# Designing a minibinder against a CoA-binding protein

A tryptophan stands among phenylalanines and histidines near the C-terminal end of the target, a CoA-binding protein from Acidobacteriota. This helical stretch and the neighboring loops form the site for a 90-residue minibinder, which approaches with two helices.

Target sequence: MTSKPTKAAVDDFLAQDVLALAGASRGGKKFGSVILRELLGKGYRVHPLHPEATELEGRTAYRALADLPEPVGGLVLVVPKPQAAALVGEAAKAGIARVWLQQGAESPEAEALAKEKGLAYVGGECLLMFLRDTGFLHRAHRWVNGVFGRLPA

Starting design: QALENMSRGQWRRMLRYLAGFERQLERELRQAERLLRRLRRRMARRGGRSDDDEDDEEDEFTLEQARAAIRNMLRFVRAMRRAIRRLLAQ

In silico complex, binder last:
């Protein structure tokens, strides 16, 4: 449905030192929190976005991209499709050159908007698959088990 | 680096472990798919926008993320098994 990302686009995004991320939660139970922890563990400086929380995973959280304390090289979106598409628009307004839409967040609408605004777009891939080791596997699987334990059979 | 130091016996043990993990992930994928179908049927019956619908939409995204994570883990495990088999065939 949406375009498959190129190796060049993936490498370019992951070469950025400073990122913003939407989709982490105060309780740490959303997959965006898994991605945030993995990125922080790899040495990225990540600024979480959240409508209410002031801190997530030991980092100051911000309500809007305009509130970020420094320019970021890319925005990671781990939110449902309508919210992700809206944040692609906000990234363009904020001068953020790169967006990564996690699997499930990508849409033809978001891709078209990124293209229109000249943003580098990676969509439909899990960012963790491109980090240089496989240590995330057991942590991601632990998260999956937690989801099954929280939701009724 | 750790992989460069492994014996053929250690590779065979790793291959067996990964085969078991792959089967587990396949079962978990089916479970995630069942839960998604069940949730979507419940959402279709409600048909409207409400606070309960927002919780269901969040749960749907969470289950979609779990399904995607399991699929990604299967991709990795299958690729690792293929690589180990090729190494052992030398």
């Amino acid at each position: 449905m949406t375009s498959k990302p190129t190796k060049a686009a993936v490498d370019d995004f992951l070469a950025q030192d400073v990122l913003a991320l939407a989709g982490a939660s105060r309780g740490g139970k959303k997959f965006g929190s898994v991605i945030l922890r993995e990125l922080l563990g790899k040495g990225y400086r990540v600024h979480p976005l959240h409508p209410e929380a002031t801190e997530l995973e030991g980092r100051t959280a911000y309500r809007a991209l305009a509130d970020l304390p420094e320019p970021v090289g890319g925005l990671v979106l781990v939110v449902p499709k309508p919210q992700a598409a809206a944040l692609v628009g906000e990234a363009a307004k904020a001068g953020i050159a790169r967006v990564w839409l996690q699997q499930g967040a990508e849409s033809p609408e978001a891709e078209a908007l990124a293209k229109e605004k000249g943003l580098a777009y990676v969509g439909g891939e899990c960012l963790l698959m491109f980090l240089r080791d496989t240590g995330f596997l057991h942590r991601a699987h632990r998260w999956v088990n937690g989801v099954f334990g929280r939701l009724p059979a | 680096q750790a992989l460069e130091n492994m014996s053929r016996g250690q590779w065979r043990r790793m291959l067996r472990y990964l085969a078991g993990f792959e089967r587990q992930l396949e079962r978990e994928l089916r479970q995630a798919e069942r839960l998604l179908r069940r949730l979507r049927r419940r959402m279709a019956r409600r048909g409207g926008r409400s606070d309960d619908d927002e919780d269901d939409e969040e749960d749907e995204f969470t289950l979609e993320q779990a399904r995607a994570a399991i699929r990604n883990m299967l991709r990795f495990v299958r690729a690792m098994r293929r690589a180990i088999r090729r190494l052992l065939a030398q």

Every structure and binding effect here is a prediction model's best guess, and none has been measured. Each step mutates the running best and is compared with it.

## Helix 2 and the edge of the site

What happens when F76Y adds a hydroxyl to a ring on the binder's helix 2? The design is expected to be a stronger binder and becomes the running best. Phenylalanine rests against the target's M129, T134 and L137, while tyrosine keeps T134 and L137 but leaves M129. The hydroxyl may suit a partly exposed spot, though the contacts do not explain the gain.

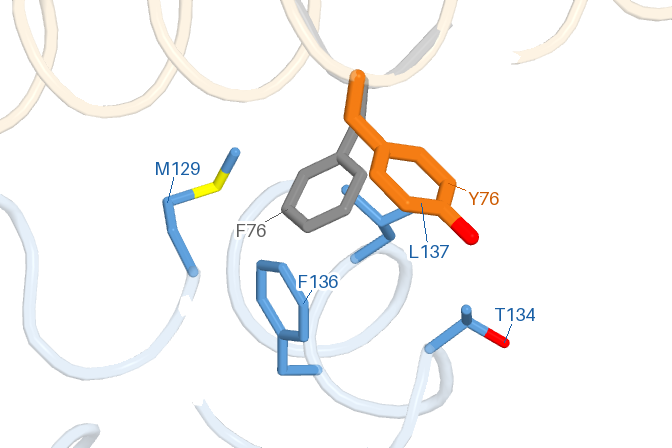
F76Y beside target M129, T134, F136 and L137, with the old side chain gray, the new one orange and the target's residues blue. These views use one predicted model apiece and draw its polar contacts as dashes; only those that persist from model to model count as bonds in the text.

## Helix 1 beside the target's F148

How does A32F fare on helix 1? By the model, it is far less likely to bind, and it is discarded. Alanine touches the target's F148, and the new ring also reaches V144 and V147. However, the binder's L35 loses target F148, and its A69 loses target F31. The larger side chain probably disturbs a close fit between the helices and the target.

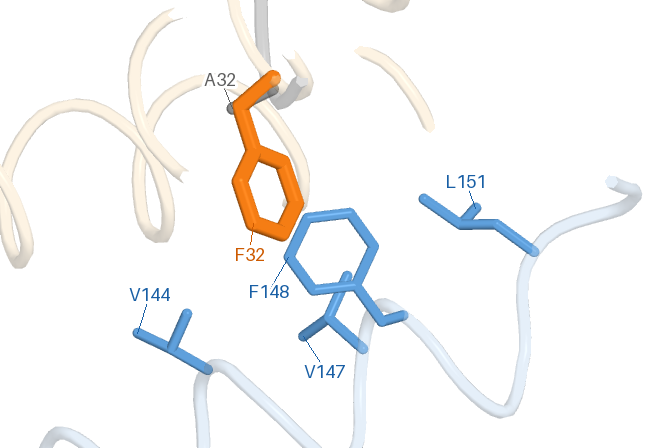
A32F with target V144, V147, F148 and L151.

## The target's loops and helix 2

What follows from F61I, an exchange of hydrophobic residues on helix 2? The result is expected to be a far weaker binder, so F61 stays. Its ring lies against the target's V78, V79, P80 and G104, whereas with isoleucine the model cannot place the binder reliably. A shorter, branched side chain presumably cannot cover these loops as a flat ring does.

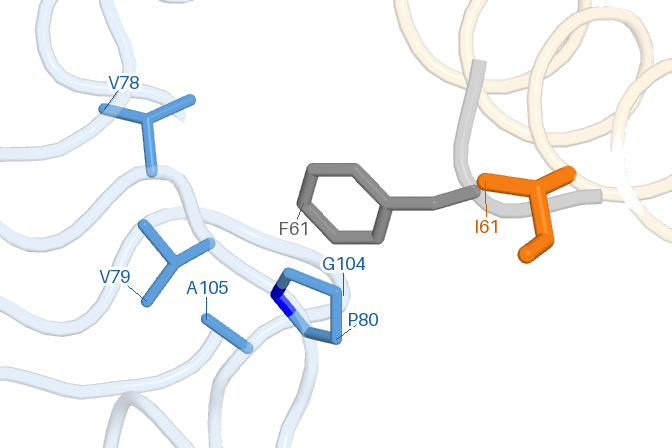
F61I with target V78, V79, P80, G104 and A105.

Further along helix 2, what does R75Y do? It makes binding less likely, by the model, and is dropped. The arginine pairs with the target's E125 in the starting design but has no consistent partner in the running best. Tyrosine only grazes target M129, and the binder's A69 loses target F31. Removing a positive charge near E125 may matter, but the contacts leave the cause uncertain.

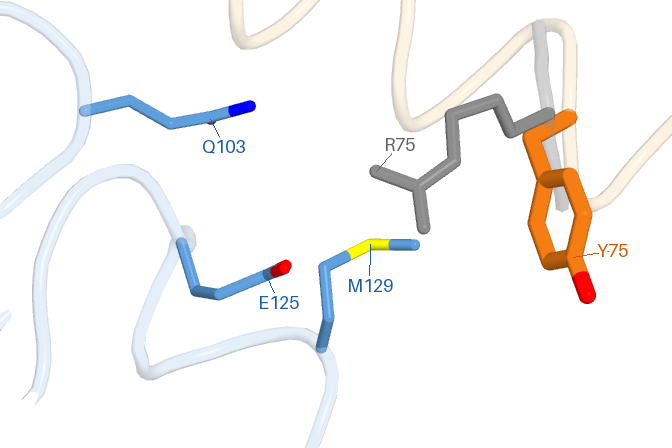
R75Y with target Q103, E125 and M129.

## Helix 1 along the target's C-terminal helix

What does Q31R bring to helix 1? It yields what is expected to be a stronger binder, the new running best. Glutamine leans on the target's F148, which arginine merely brushes. The binder also shifts: its E28 lets go of target H141 and its A32 of F148, while its Y17 settles against target L137 and H138 and hydrogen-bonds to H141. The benefit plausibly comes from this new seating.

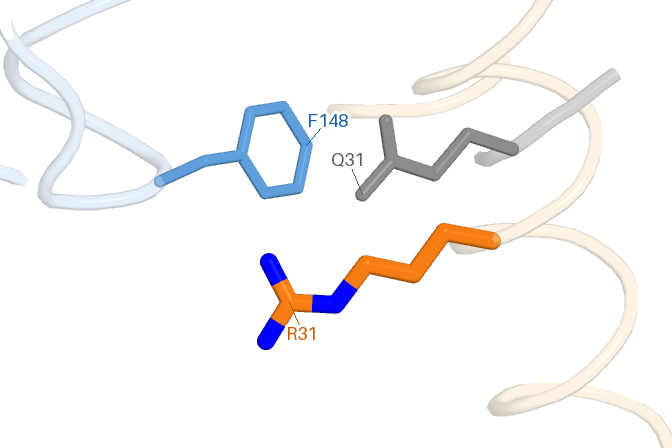
Q31R beside target F148.

How does the design respond to E28F, also on helix 1? The model rates it less likely to bind, and the mutation is set aside. Glutamate only skims the target's V144 and F148, while phenylalanine lies against both and adds H141 and N145. The binder moves again, bringing its R31, A32 and L35 onto target F148 but pulling its Y17 off L137, H138 and H141. The local packing apparently does not repay that loss.

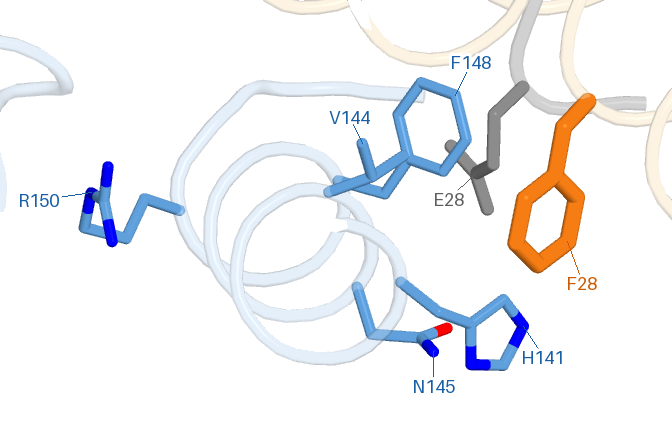
E28F with target H141, V144, N145, F148 and R150.

What about E28D, which keeps the charge on a shorter side chain? A weaker binder is expected, so E28 remains. Aspartate replaces glutamate's light touches with a hydrogen bond to the target's H141 and packing on F148. As with phenylalanine, the binder shifts and its Y17 loses its partners. These very different mutations suggest the same lesson: engaging target H141 from position 28 competes with the seating that Y17 needs.

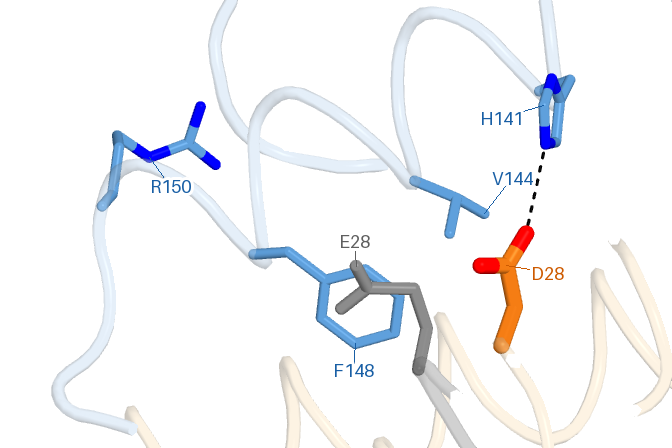
E28D with target H141, V144, F148 and R150.

## Around the start of helix 2

What comes of making F61W and T62I together? The pair is more likely to bind, by the model, and both mutations are carried forward. Tryptophan keeps phenylalanine's contacts with the target's V78, V79, P80 and A105 and adds G104. Threonine barely reaches target K30, whereas isoleucine packs against K30 and P152. The binder's D59 and L63 also gain target P152, and L63 gains L151. A broader nonpolar surface may help, but neither mutation can be credited alone.

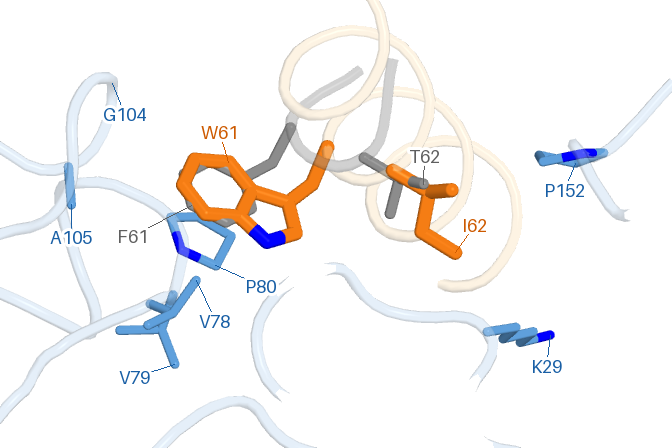
F61W and T62I with target K29, V78, V79, P80, G104, A105 and P152.

Where do L35M on helix 1, and W61F and A68N on helix 2, leave the design? It is expected to be a stronger binder and takes over as the running best. Methionine keeps leucine's contact with the target's L151 and trades A153 for F148. The restored phenylalanine gives up target G104, and asparagine rests against target Q103, which alanine hardly reaches. Target F148 now meets the binder's E28, R31 and A32 instead of A66 and A69. The gain belongs to the set, so it does not show which ring is preferable at 61.

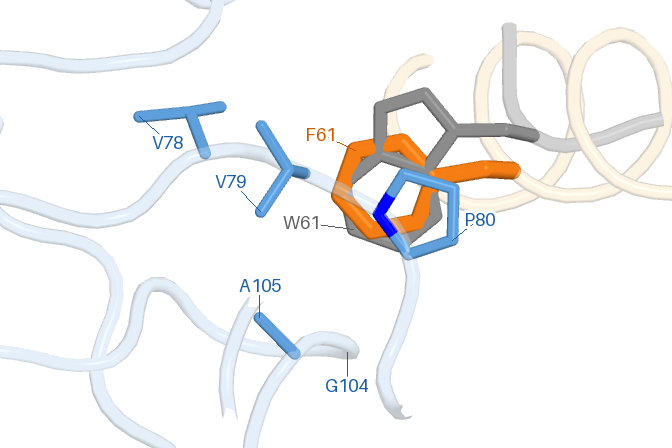
W61F with target V78, V79, P80, G104 and A105.

## Facing the target's F31 and L151

What is the effect of Q65D on helix 2? Binding becomes far less likely, by the model, and Q65 is retained. Glutamine packs on the target's F31 and hydrogen-bonds to the backbone of Q103, while aspartate bonds to the backbone of F31 instead. The binder's E58 loses its salt bridge to target K30, and its F61 loses target V78 and A105. A partly buried negative charge may be unsettling the neighborhood.

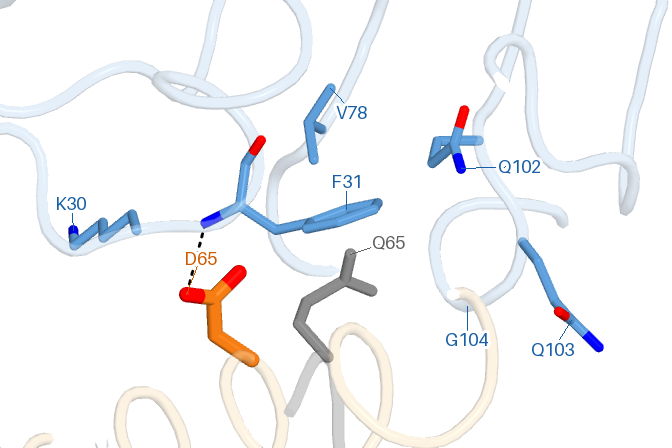
Q65D with target K30, F31, V78, Q102, Q103 and G104.

How do L25V and M35E on helix 1 combine with L63D on helix 2? They give what is expected to be a far weaker binder, and none is kept. In the running best, L25 touches the target's V144, M35 touches F148 and L151, and L63 touches L151. Afterward the model finds no dependable placement. Putting acids against nonpolar side chains is a likely cause, although the shorter valine could also contribute.

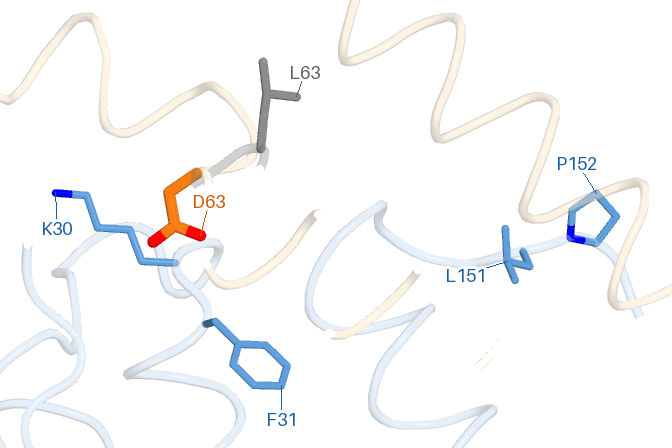
L63D with target K30, F31, L151 and P152.

Back at position 65, what does Q65S change? The design is about as likely to bind, by the model, and the running best stands. Serine keeps the contact with the target's F31 but lacks glutamine's bond to the Q103 backbone, and the binder's F61 picks up target G104. That bond therefore looks dispensable, which points to charge more than length as the trouble with aspartate.

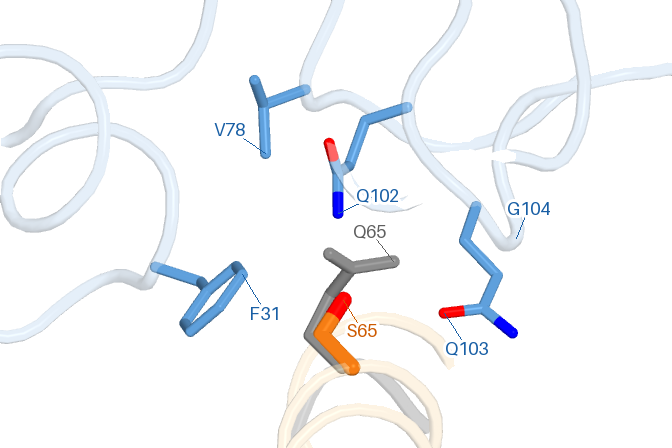
Q65S with target F31, V78, Q102, Q103 and G104.

## Along both binder helices

What results from F61L, N68M and M80K, all on helix 2? This variant is expected to be a weaker binder and is not adopted. Leucine keeps the target's P80 and gains K30 but loses V78, V79 and A105. Methionine at 68 adds target G104 to asparagine's Q103 contact, while lysine at 80 gives up target L137. The outcome fits a preference for a ring at 61, but this step cannot separate the mutations.

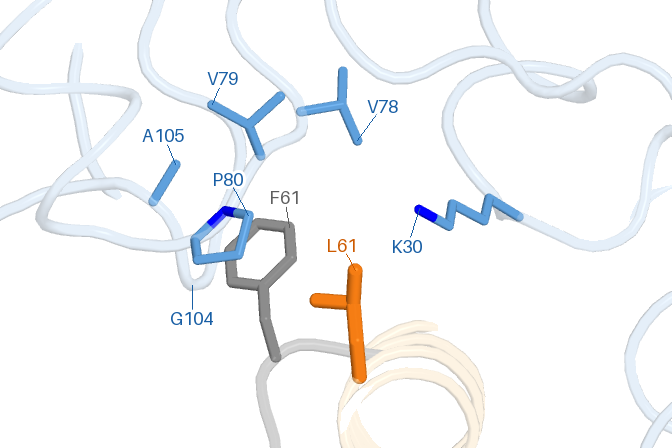
F61L with target K30, V78, V79, P80, G104 and A105.

What happens with F21Y and A32R on helix 1, plus E57Q on helix 2? By the model, the design is far less likely to bind, and all are rejected. F21 lies against the target's L137, H141 and V144, and A32 against F148, but neither replacement holds a lasting contact. Position 57 still only grazes target P80, now along with P82. The binder shifts, and its Y17 leaves target L137 and H141. Bulk at 32 is again a suspect, as is the hydroxyl at 21.

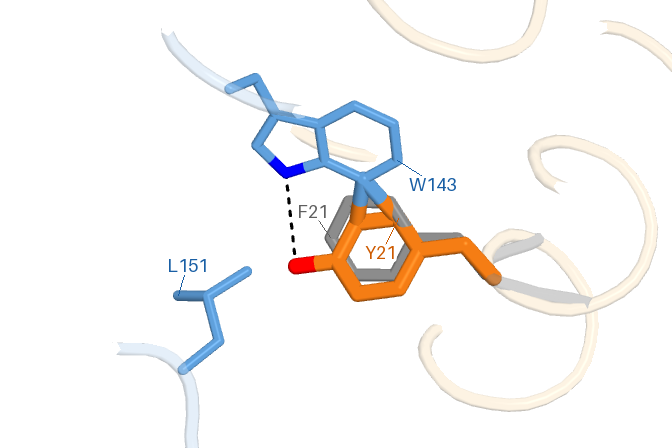
F21Y, with the old binder laid onto the new pose, near target W143 and L151.

How do Y17H on helix 1 and N72M on helix 2 perform together? The expectation is a weaker binder, leaving the running best unchanged. Histidine loses tyrosine's hold on the target's L137 and H141. Methionine trades asparagine's hydrogen bond to target Q103 for packing on C126 and F136, keeping M129. As the binder shifts, its E28 takes up target H141, and its L18 and F21 leave target L137. This echoes the mutations at 28, though N72M may share responsibility.

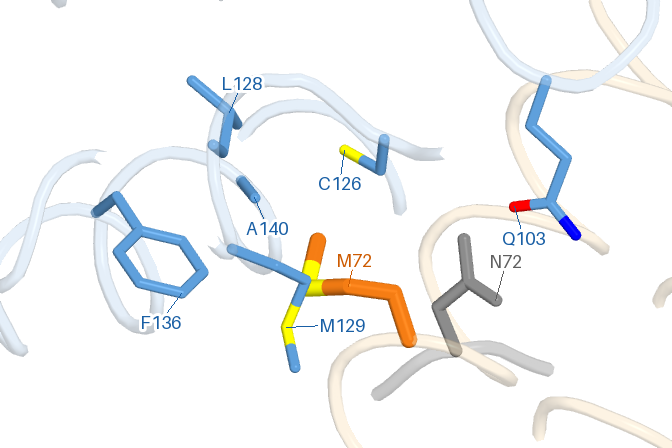
N72M with target Q103, C126, L128, M129, F136 and A140.

## What this target wants

The best design overall carries Q31R, L35M, T62I, A68N and F76Y, with phenylalanine back at 61. It is expected to be a far stronger binder than the starting design, and the model is confident of its interface.

Final design: QALENMSRGQWRRMLRYLAGFERQLERELRRAERMLRRLRRRMARRGGRSDDDEDDEEDEFILEQARNAIRNMLRYVRAMRRAIRRLLAQ

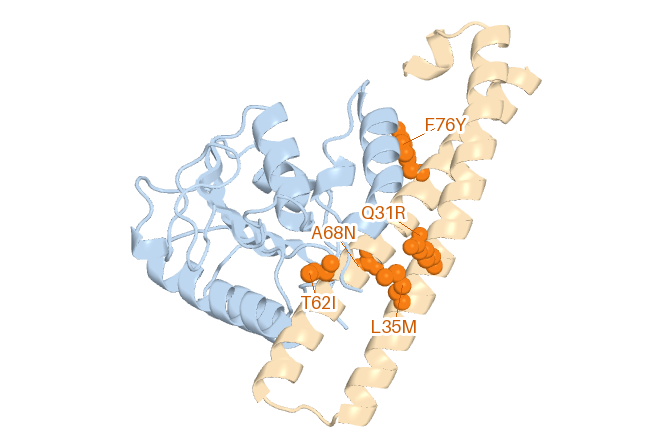
The final complex, with the target pale blue, the binder pale orange and the side chains that differ from the start as orange spheres.

On helix 1, the predictions favor Y17 and F21 against the target's L137 and H141, a small residue at 32 beside target F148, and nonpolar side chains at 25 and 35. Arginine at 31 and glutamate at 28 appear to support this seating.

On helix 2, they favor an aromatic ring at 61 over the target's V78, V79 and P80, and tyrosine at 76 near target M129 and F136. Position 65 accepts neutral glutamine or serine, and 75 prefers arginine to tyrosine. Less certain, because they come from combined mutations, are nonpolar residues at 62 and 63 against target P152 and L151, and asparagines at 68 and 72 beside target Q103.

The predictions argue against bulk at 32, an aliphatic residue at 61, aspartate at 65, acids facing target F148 and L151, and extra contacts that pull the binder's Y17 away from the target.